Fitting a nanobody to a strand surface of 2-phospho-L-lactate guanylyltransferase

This site on bacterial 2-phospho-L-lactate guanylyltransferase poses a problem of mixed chemistry. Its strands and loops set hydrophobic and aromatic residues beside charged ones, so a binder has to cover the greasy parts while leaving polar groups with a partner or access to water. All structures here are computed, and the effect of each change is inferred from prediction rather than measured.

The target sequence is: MQATSFTYDPGTRSGSVLLDDGTPVDFDAPAFDAGGLRLLRPGQRVRIETEGEGASLRITLVTLQTL

The starting nanobody is: QVQLVESGGGLVQAGGSLRLSCAASGNSFSIDRGGWYRQTPGSQRELVATIWLGLLPYAGNTNYVDSVKGRFTISGDNAKNTVYLQMSSLKPEDTAVYYCNLYIQDYSTGYVYKYWGQGTQVTVSS

Here is the predicted structure of the unmutated complex.
């Protein structure tokens, strides 16, 4: 699933992404660490892995979308 | 560092009106997105309204929970770094603690950060 990076706090290694409709969805440090990135700048296209749907949607991995 | 100040809560009779304000202060920032959430004891925090103030293509977009559509209006003024919630036709069911949520671009770091207000009580008596 693709999204766009929005917030990132380097102190907590957590943040949020925007879905294509502009909805922000949070990710925690484990989800960020699973993606292998050192940092995440705003406006980058990312690939996310998720569990659940709708209000239960949870991000399990965030990494850069390279291709 | 950005600080948020919420104001405008209080006690009001059913059918009345209140205007909540959430002002951000600090250096070298802009508000990209604002929102208001509310919470009653024993429940999760509920989205009430959101507004995009910056970040194309989203700027100008608003969203409301169905139960407040037509009664509440969210707005923002980036010149004053403030987001507002105009609440009209208030009902006892609107009684809650209202929290401001801002997404703020900090030009000194280049990151966007999420901030929450401390909450302001709104009580609507019948």
């Amino acid at each position: 699933m693709q999204a766009t990076s929005f917030t990132y706090d380097p102190g907590t290694r957590s943040g949020s992404v925007l879905l294509d409709d502009g909805t922000p969805v949070d990710f925690d440090a484990p989800a960020f660490d699973a993606g292998g990135l050192r940092l995440l700048r705003p406006g980058q296209r990312v690939r996310i892995e998720t569990e659940g749907e709708g209000a239960s949607l949870r991000i399990t991995l965030v990494t850069l979308q390279t291709l | 560092q950005v600080q948020l100040v919420e104001s405008g809560g209080g006690l009001v009779q059913a059918g009345g009106s209140l205007r909540l304000s959430c002002a951000a202060s600090g250096n070298s920032f802009s508000i990209d997105r604002g929102g208001w959430y509310r919470q009653t004891p024993g429940s999760q925090r509920e989205l009430v309204a959101t507004i995009w103030l910056g970040l194309l293509p989203y700027a100008g977009n608003t969203n409301y929970v169905d139960s407040v559509k037509g009664r509440f209006t969210i707005s923002g003024d980036n010149a004053k770094n403030t987001v507002y919630l105009q609440m009209s036709s208030l009902k006892p069911e609107d009684t809650a603690v209202y929290y401001c949520n801002l997404y703020i671009q900090d030009y000194s770091t280049g990151y966007v950060y999420k901030y929450w207000g401390q909450g302001t009580q709104v009580t609507v008596s019948s």

Residues are numbered sequentially along each chain, not by an antibody scheme. At the start, the binder's D32 in CDR1 and W52 and L55 in CDR2 gather around target F6, while binder R33 lies against target P24. CDR3 supplies Y103, Y111, V112 and K114, the last forming a salt bridge with target D26. Each variant is built on the best design so far and compared with it.

Y58A, placed in the starting design, shifts predicted binding unfavorably. The CDR2 tyrosine covers target L18 and G22, a patch that alanine is probably too short to reach. The variant has no reliable docking position, and the tyrosine stays.

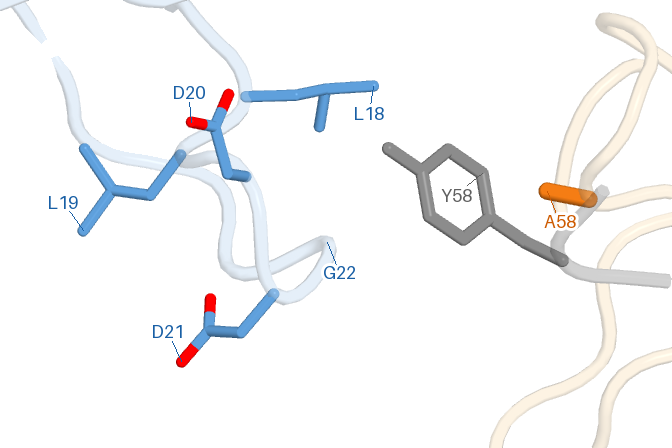
Y58A beside target L18, D21 and G22, with the old side chain gray, the new one orange and target residues blue. Dashes in these pictures mark polar contacts in a single prediction; the description keeps to bonds found in a majority of the models.

With Y103K, predicted binding gets much worse. The tyrosine rests across target F6, T7 and P24. Lysine puts a flexible, charged chain where a flat ring met a largely nonpolar surface, which may be why the complex can no longer be placed with confidence.

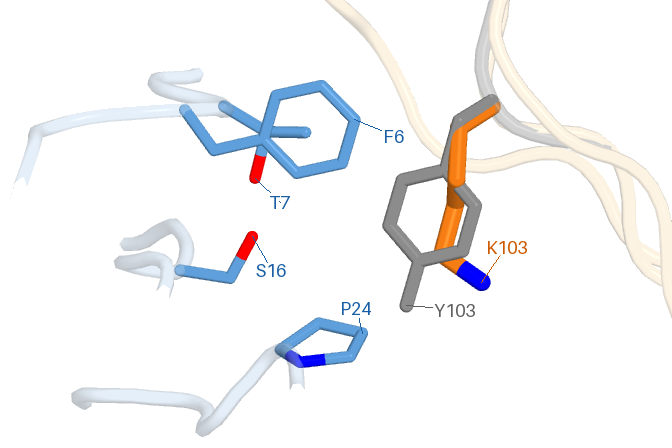
Y103K, overlaid on the earlier design's pose, with target F6, T7, S16 and P24.

In silico, the Y111F variant's affinity improves over the starting design. Both rings touch target Y8 and P10, so the contacts do not explain the gain. Losing the hydroxyl may make the ring cheaper to bury. F111 is carried forward.

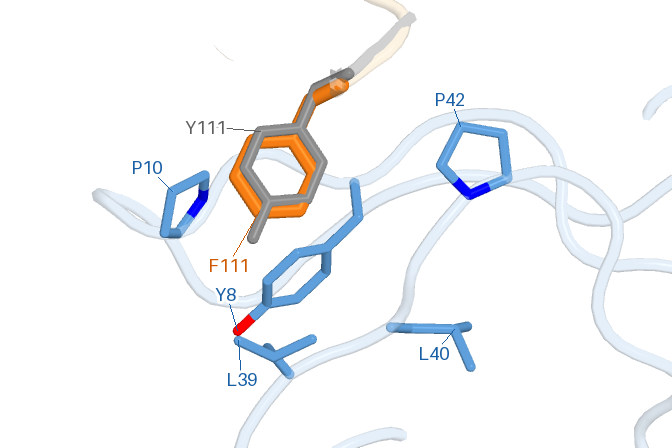
Y111F with target Y8, P10, L39 and P42.

Given L55I+V112N, predicted binding rises. Isoleucine keeps leucine's contact with target F6. Asparagine, like valine, touches target T7 and P42 and pairs its backbone with that of Y8, but it trades packing against F6 for a hydrogen bond to the F6 backbone. The backbone of binder G110 also gains a hydrogen bond to target R41. This variant cannot divide the credit, and both changes are kept.

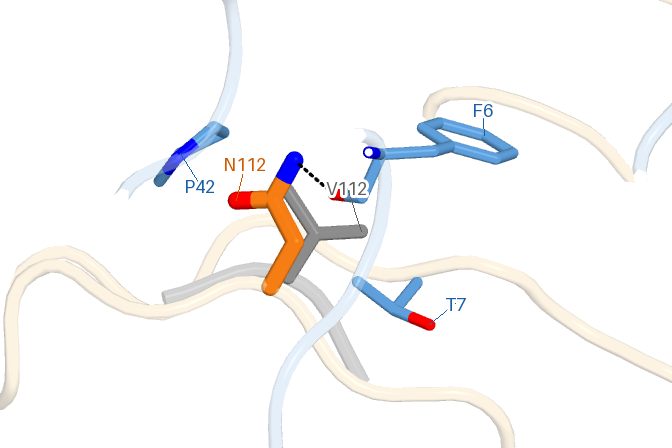
V112N with target F6, T7 and P42.

F111L, placed in the best design so far, shifts modelled binding unfavorably. By now the phenylalanine reaches target Y8, P10, L39 and R41, whereas leucine holds only P10. Hydrogen bonds from the backbones of binder T109 and G110 to R41 also disappear. The broad ring seems to seat this part of CDR3, and it stays.

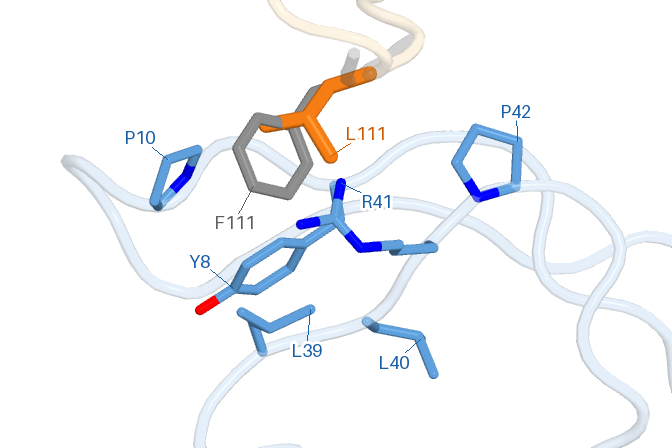
F111L with target Y8, P10, L39 and R41.

When it comes to Y103L, predicted binding gets much worse, and no dependable pose emerges. Leucine is uncharged and hydrophobic, so lysine's charge is unlikely to be the whole story at this position. The surface formed by target F6, T7 and P24 appears to need something more specific than grease.

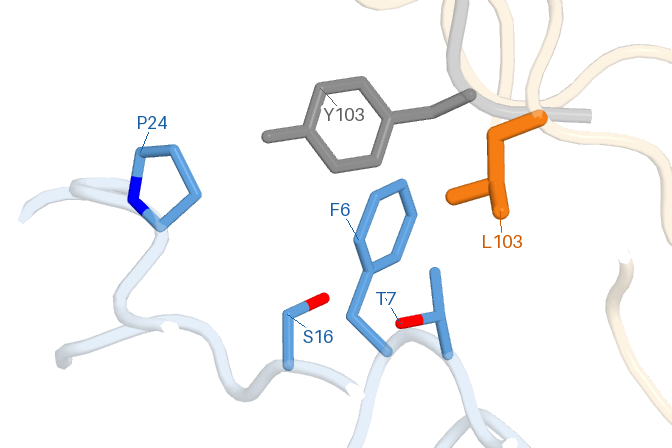
Y103L with target F6, T7, S16 and P24.

The D32Y variant's computed affinity declines relative to the best design so far. Tyrosine touches target F6 just as aspartate does, adding no new partner, and the bond from binder G110 to target R41 is lost. The ring may be too bulky here, though the contacts do not settle the cause.

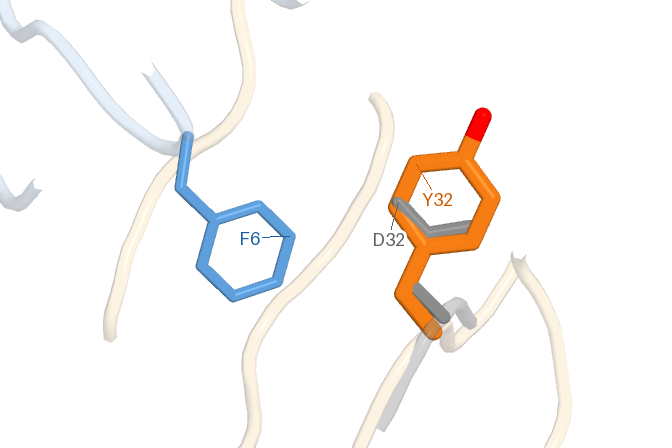
D32Y with target F6.

Given Y58F+N112Y, predicted binding drops. F58 adds target D21 to the existing G22 contact, and binder W52 and F111 gain contacts too. But Y112, while lying against target F6, T7 and P42, lacks asparagine's hydrogen bonds to the F6 and Y8 backbones. Binder D32 leaves F6, and T109 and G110 lose their bonds to target R41. The extra packing apparently does not pay for these losses, although neither change is isolated.

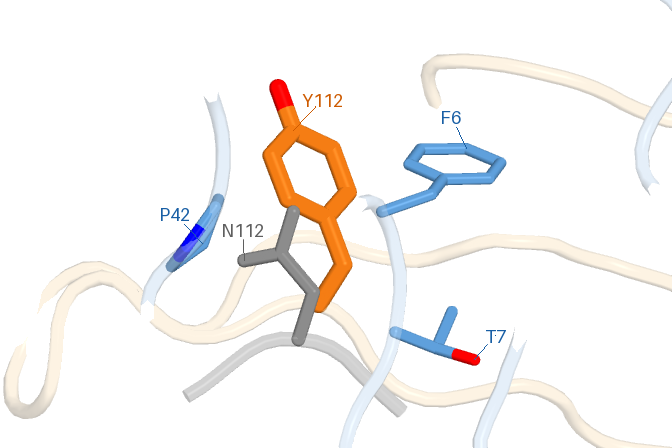
N112Y with target F6, T7 and P42.

N112P shifts predicted binding sharply for the worse and leaves the binder's placement uncertain. Proline has no backbone NH to donate and restricts the chain's shape, so it probably disrupts the pairing with target Y8. It also cannot replace asparagine's hydrogen bond to F6.

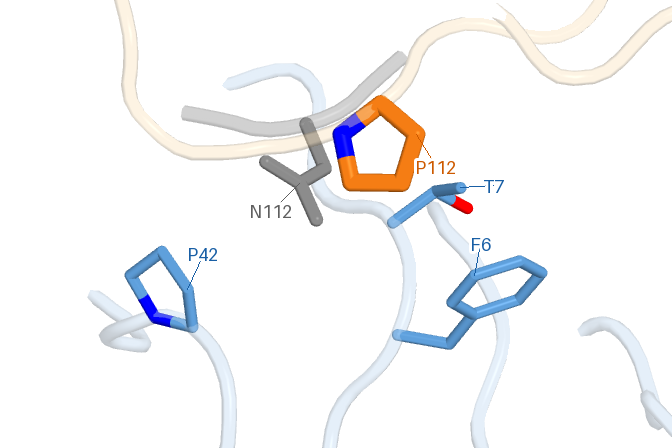
N112P with target F6, T7 and P42.

With Y103H+F111L, modelled binding gets much worse, and no trustworthy complex forms. Histidine offers target F6, T7 and P24 a smaller, more polar ring. F111L is already unfavorable alone, so the larger loss here suggests that histidine adds a cost.

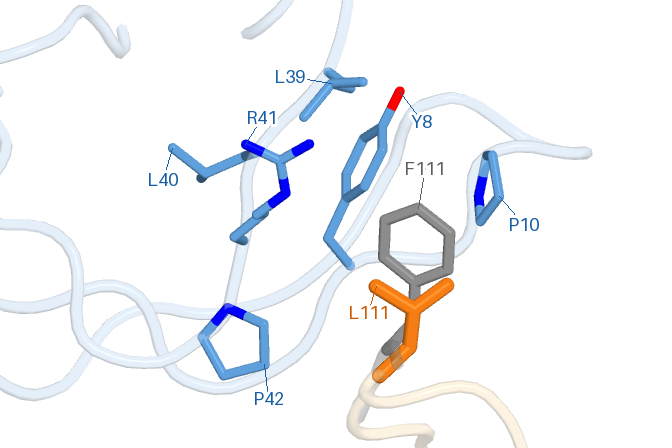
F111L with target Y8, P10, L39 and R41.

In silico, the R33N+Y103W variant's affinity falls far below the best design so far. Both original binder residues touch target P24. Asparagine shortens one contact surface while tryptophan enlarges the other, and either could account for the unresolved pose.

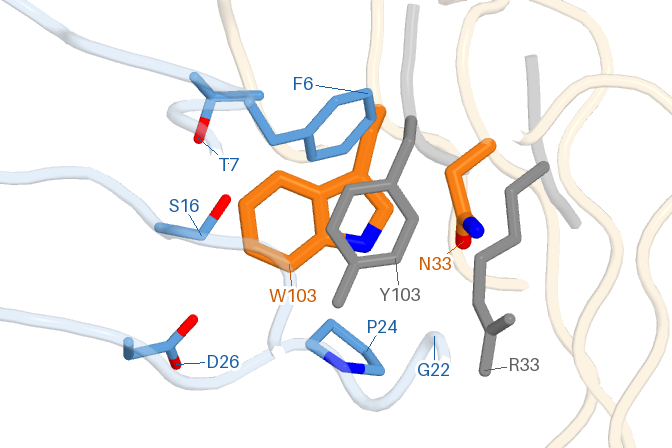
R33N+Y103W with target F6, T7, P24 and D26.

Given N112S, predicted binding stays about level. Serine keeps the contacts with target T7 and P42 and the backbone pairing with Y8, but drops the hydrogen bond to F6. That bond therefore looks dispensable here, and being small and polar may matter more. With no clear gain, N112 remains.

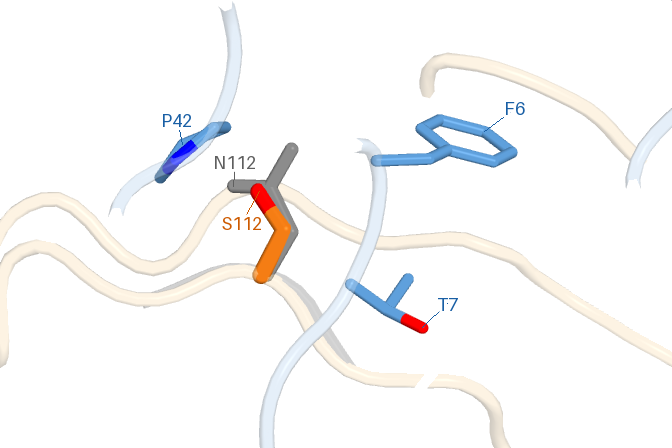
N112S with target F6, T7 and P42.

Y58W+K114G shifts computed binding strongly for the worse, with no settled pose. Tryptophan may crowd the turn at target G22, while glycine removes the salt bridge to target D26 and makes CDR3 more flexible. The two effects cannot be separated.

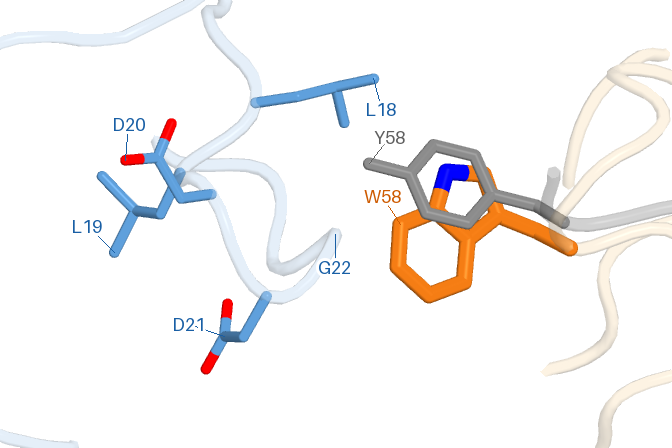
Y58W with target L18, D21 and G22.

When it comes to Y58M+Y113R, predicted binding gets much worse. Methionine only grazes target L18 and G22, where tyrosine sat against G22. In CDR3, arginine replaces a ring's contact with target D9 by a salt bridge. Exposed ion pairs often yield little because water competes for them, and this one does not make up for whatever the two rings provided.

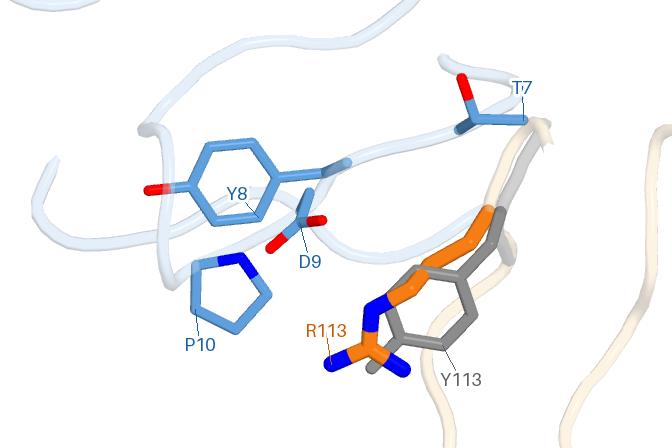
Y113R with target T7, Y8, D9 and P10.

The D32I+Y58F variant's computed affinity improves over the best design so far. Isoleucine meets target F6 with a compact hydrocarbon in place of a carboxylate, a plausible match for an aromatic ring. F58 again touches target D21 and G22. Binder G110 loses its bond to target R41, so a gain is possible without it. Neither change is tested alone, and both are carried forward.

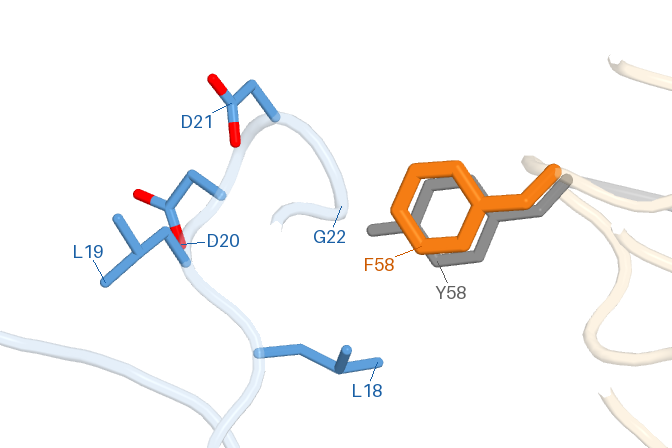
Y58F with target L18, D21 and G22.

Given N112V, predicted binding drops steeply. Valine, the original residue, keeps the backbone pairing with target Y8 and touches F6, T7 and P42, but cannot hydrogen bond to the F6 backbone. Since serine also lacks that bond and was tolerated earlier, the likelier problem is a branched, nonpolar group beside a polar strand edge. This isolates the value of asparagine over valine in the present design.

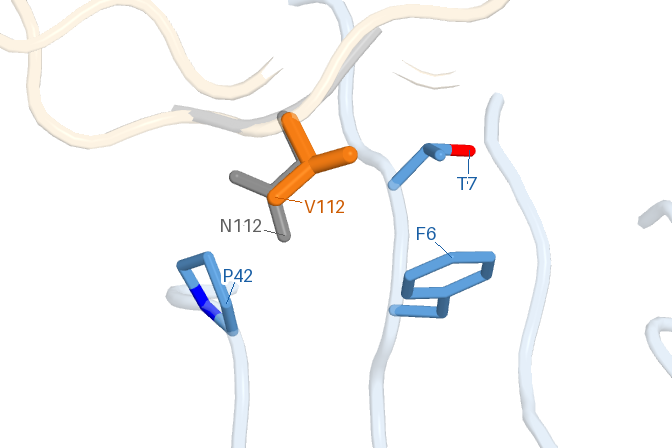
N112V with target F6, T7 and P42.

Y103P+G110S shifts modelled binding heavily for the worse, and the binder finds no convincing position. Proline removes the ring over target F6, T7 and P24 and constrains CDR3. G110 only brushes target R41 and P42, though glycine may permit a turn that serine resists. Given the other results at 103, proline could be explanation enough.

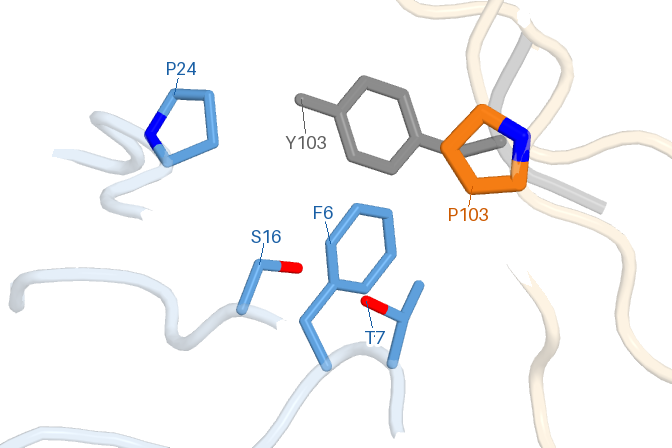
Y103P with target F6, T7, S16 and P24.

With Y103F+N112S, predicted binding gets much worse. Phenylalanine keeps tyrosine's contacts with target F6, T7 and P24, and binder R33 now touches F6. Serine retains T7 and the Y8 pairing but loses P42 and the F6 hydrogen bond. Its earlier neutrality casts suspicion on the missing tyrosine hydroxyl. However, no hydrogen bond is evident for that group, and serine may behave differently in this background.

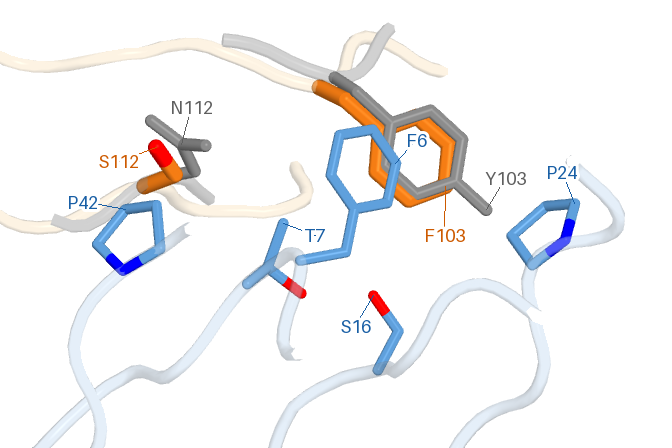
Y103F+N112S with target F6, T7, P24 and P42.

In silico, the R33D+G110N variant's affinity declines severely, and its pose is unreliable. Aspartate gives up arginine's long reach to target P24 and brings negative charge toward an already acidic surface. Asparagine adds bulk near target R41 and P42. Either could be responsible.

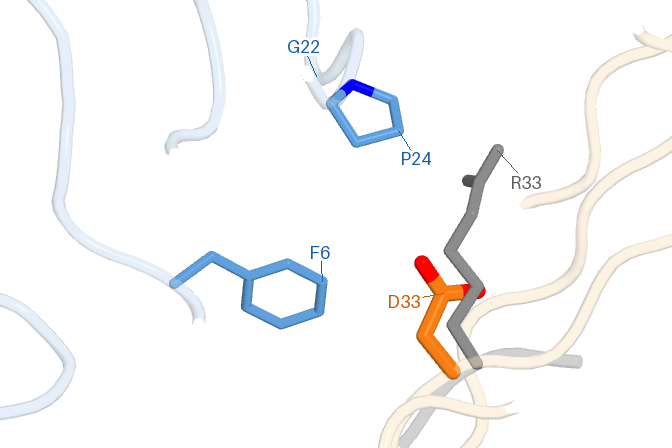
R33D with target F6, G22 and P24.

The best design overall carries D32I+L55I+Y58F+Y111F+V112N. It has a confidently modelled interface and is predicted to bind far better than the start.

Its sequence is: QVQLVESGGGLVQAGGSLRLSCAASGNSFSIIRGGWYRQTPGSQRELVATIWLGILPFAGNTNYVDSVKGRFTISGDNAKNTVYLQMSSLKPEDTAVYYCNLYIQDYSTGFNYKYWGQGTQVTVSS

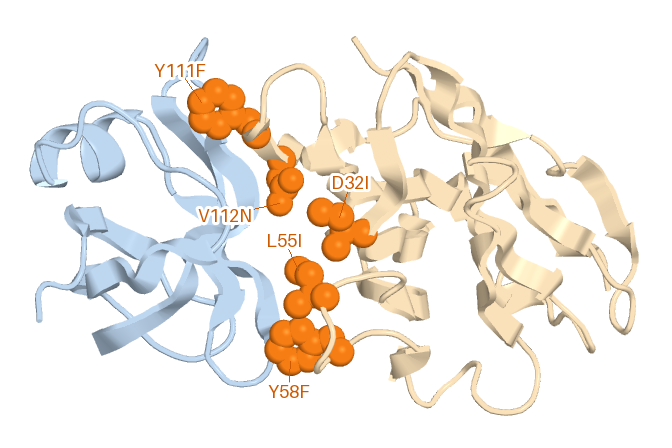
The whole final complex, with the target pale blue, the binder pale orange and side chains that differ from the start as orange spheres.

The predictions favor a binder that surrounds target F6 with hydrophobic side chains, here I32, W52 and I55, and lays Y103 across target F6, T7 and P24. Every variant that replaces Y103 fares far worse, though only lysine and leucine are tested alone. Binder position 111 favors phenylalanine against target Y8, P10 and R41, and position 58 suits a six-membered aromatic ring by target G22. Position 112 favors a small polar residue, with asparagine the best supported, whose backbone can pair with target Y8.

Binder R33, G110, Y113 and the K114 salt bridge to target D26 are sensible to keep, although each is changed only alongside another residue. The predictions argue against tyrosine at 32, alanine at 58, leucine at 111, and proline, valine or probably any large ring at 112. They also caution that added contacts or a new salt bridge need not mean a better fit to this target.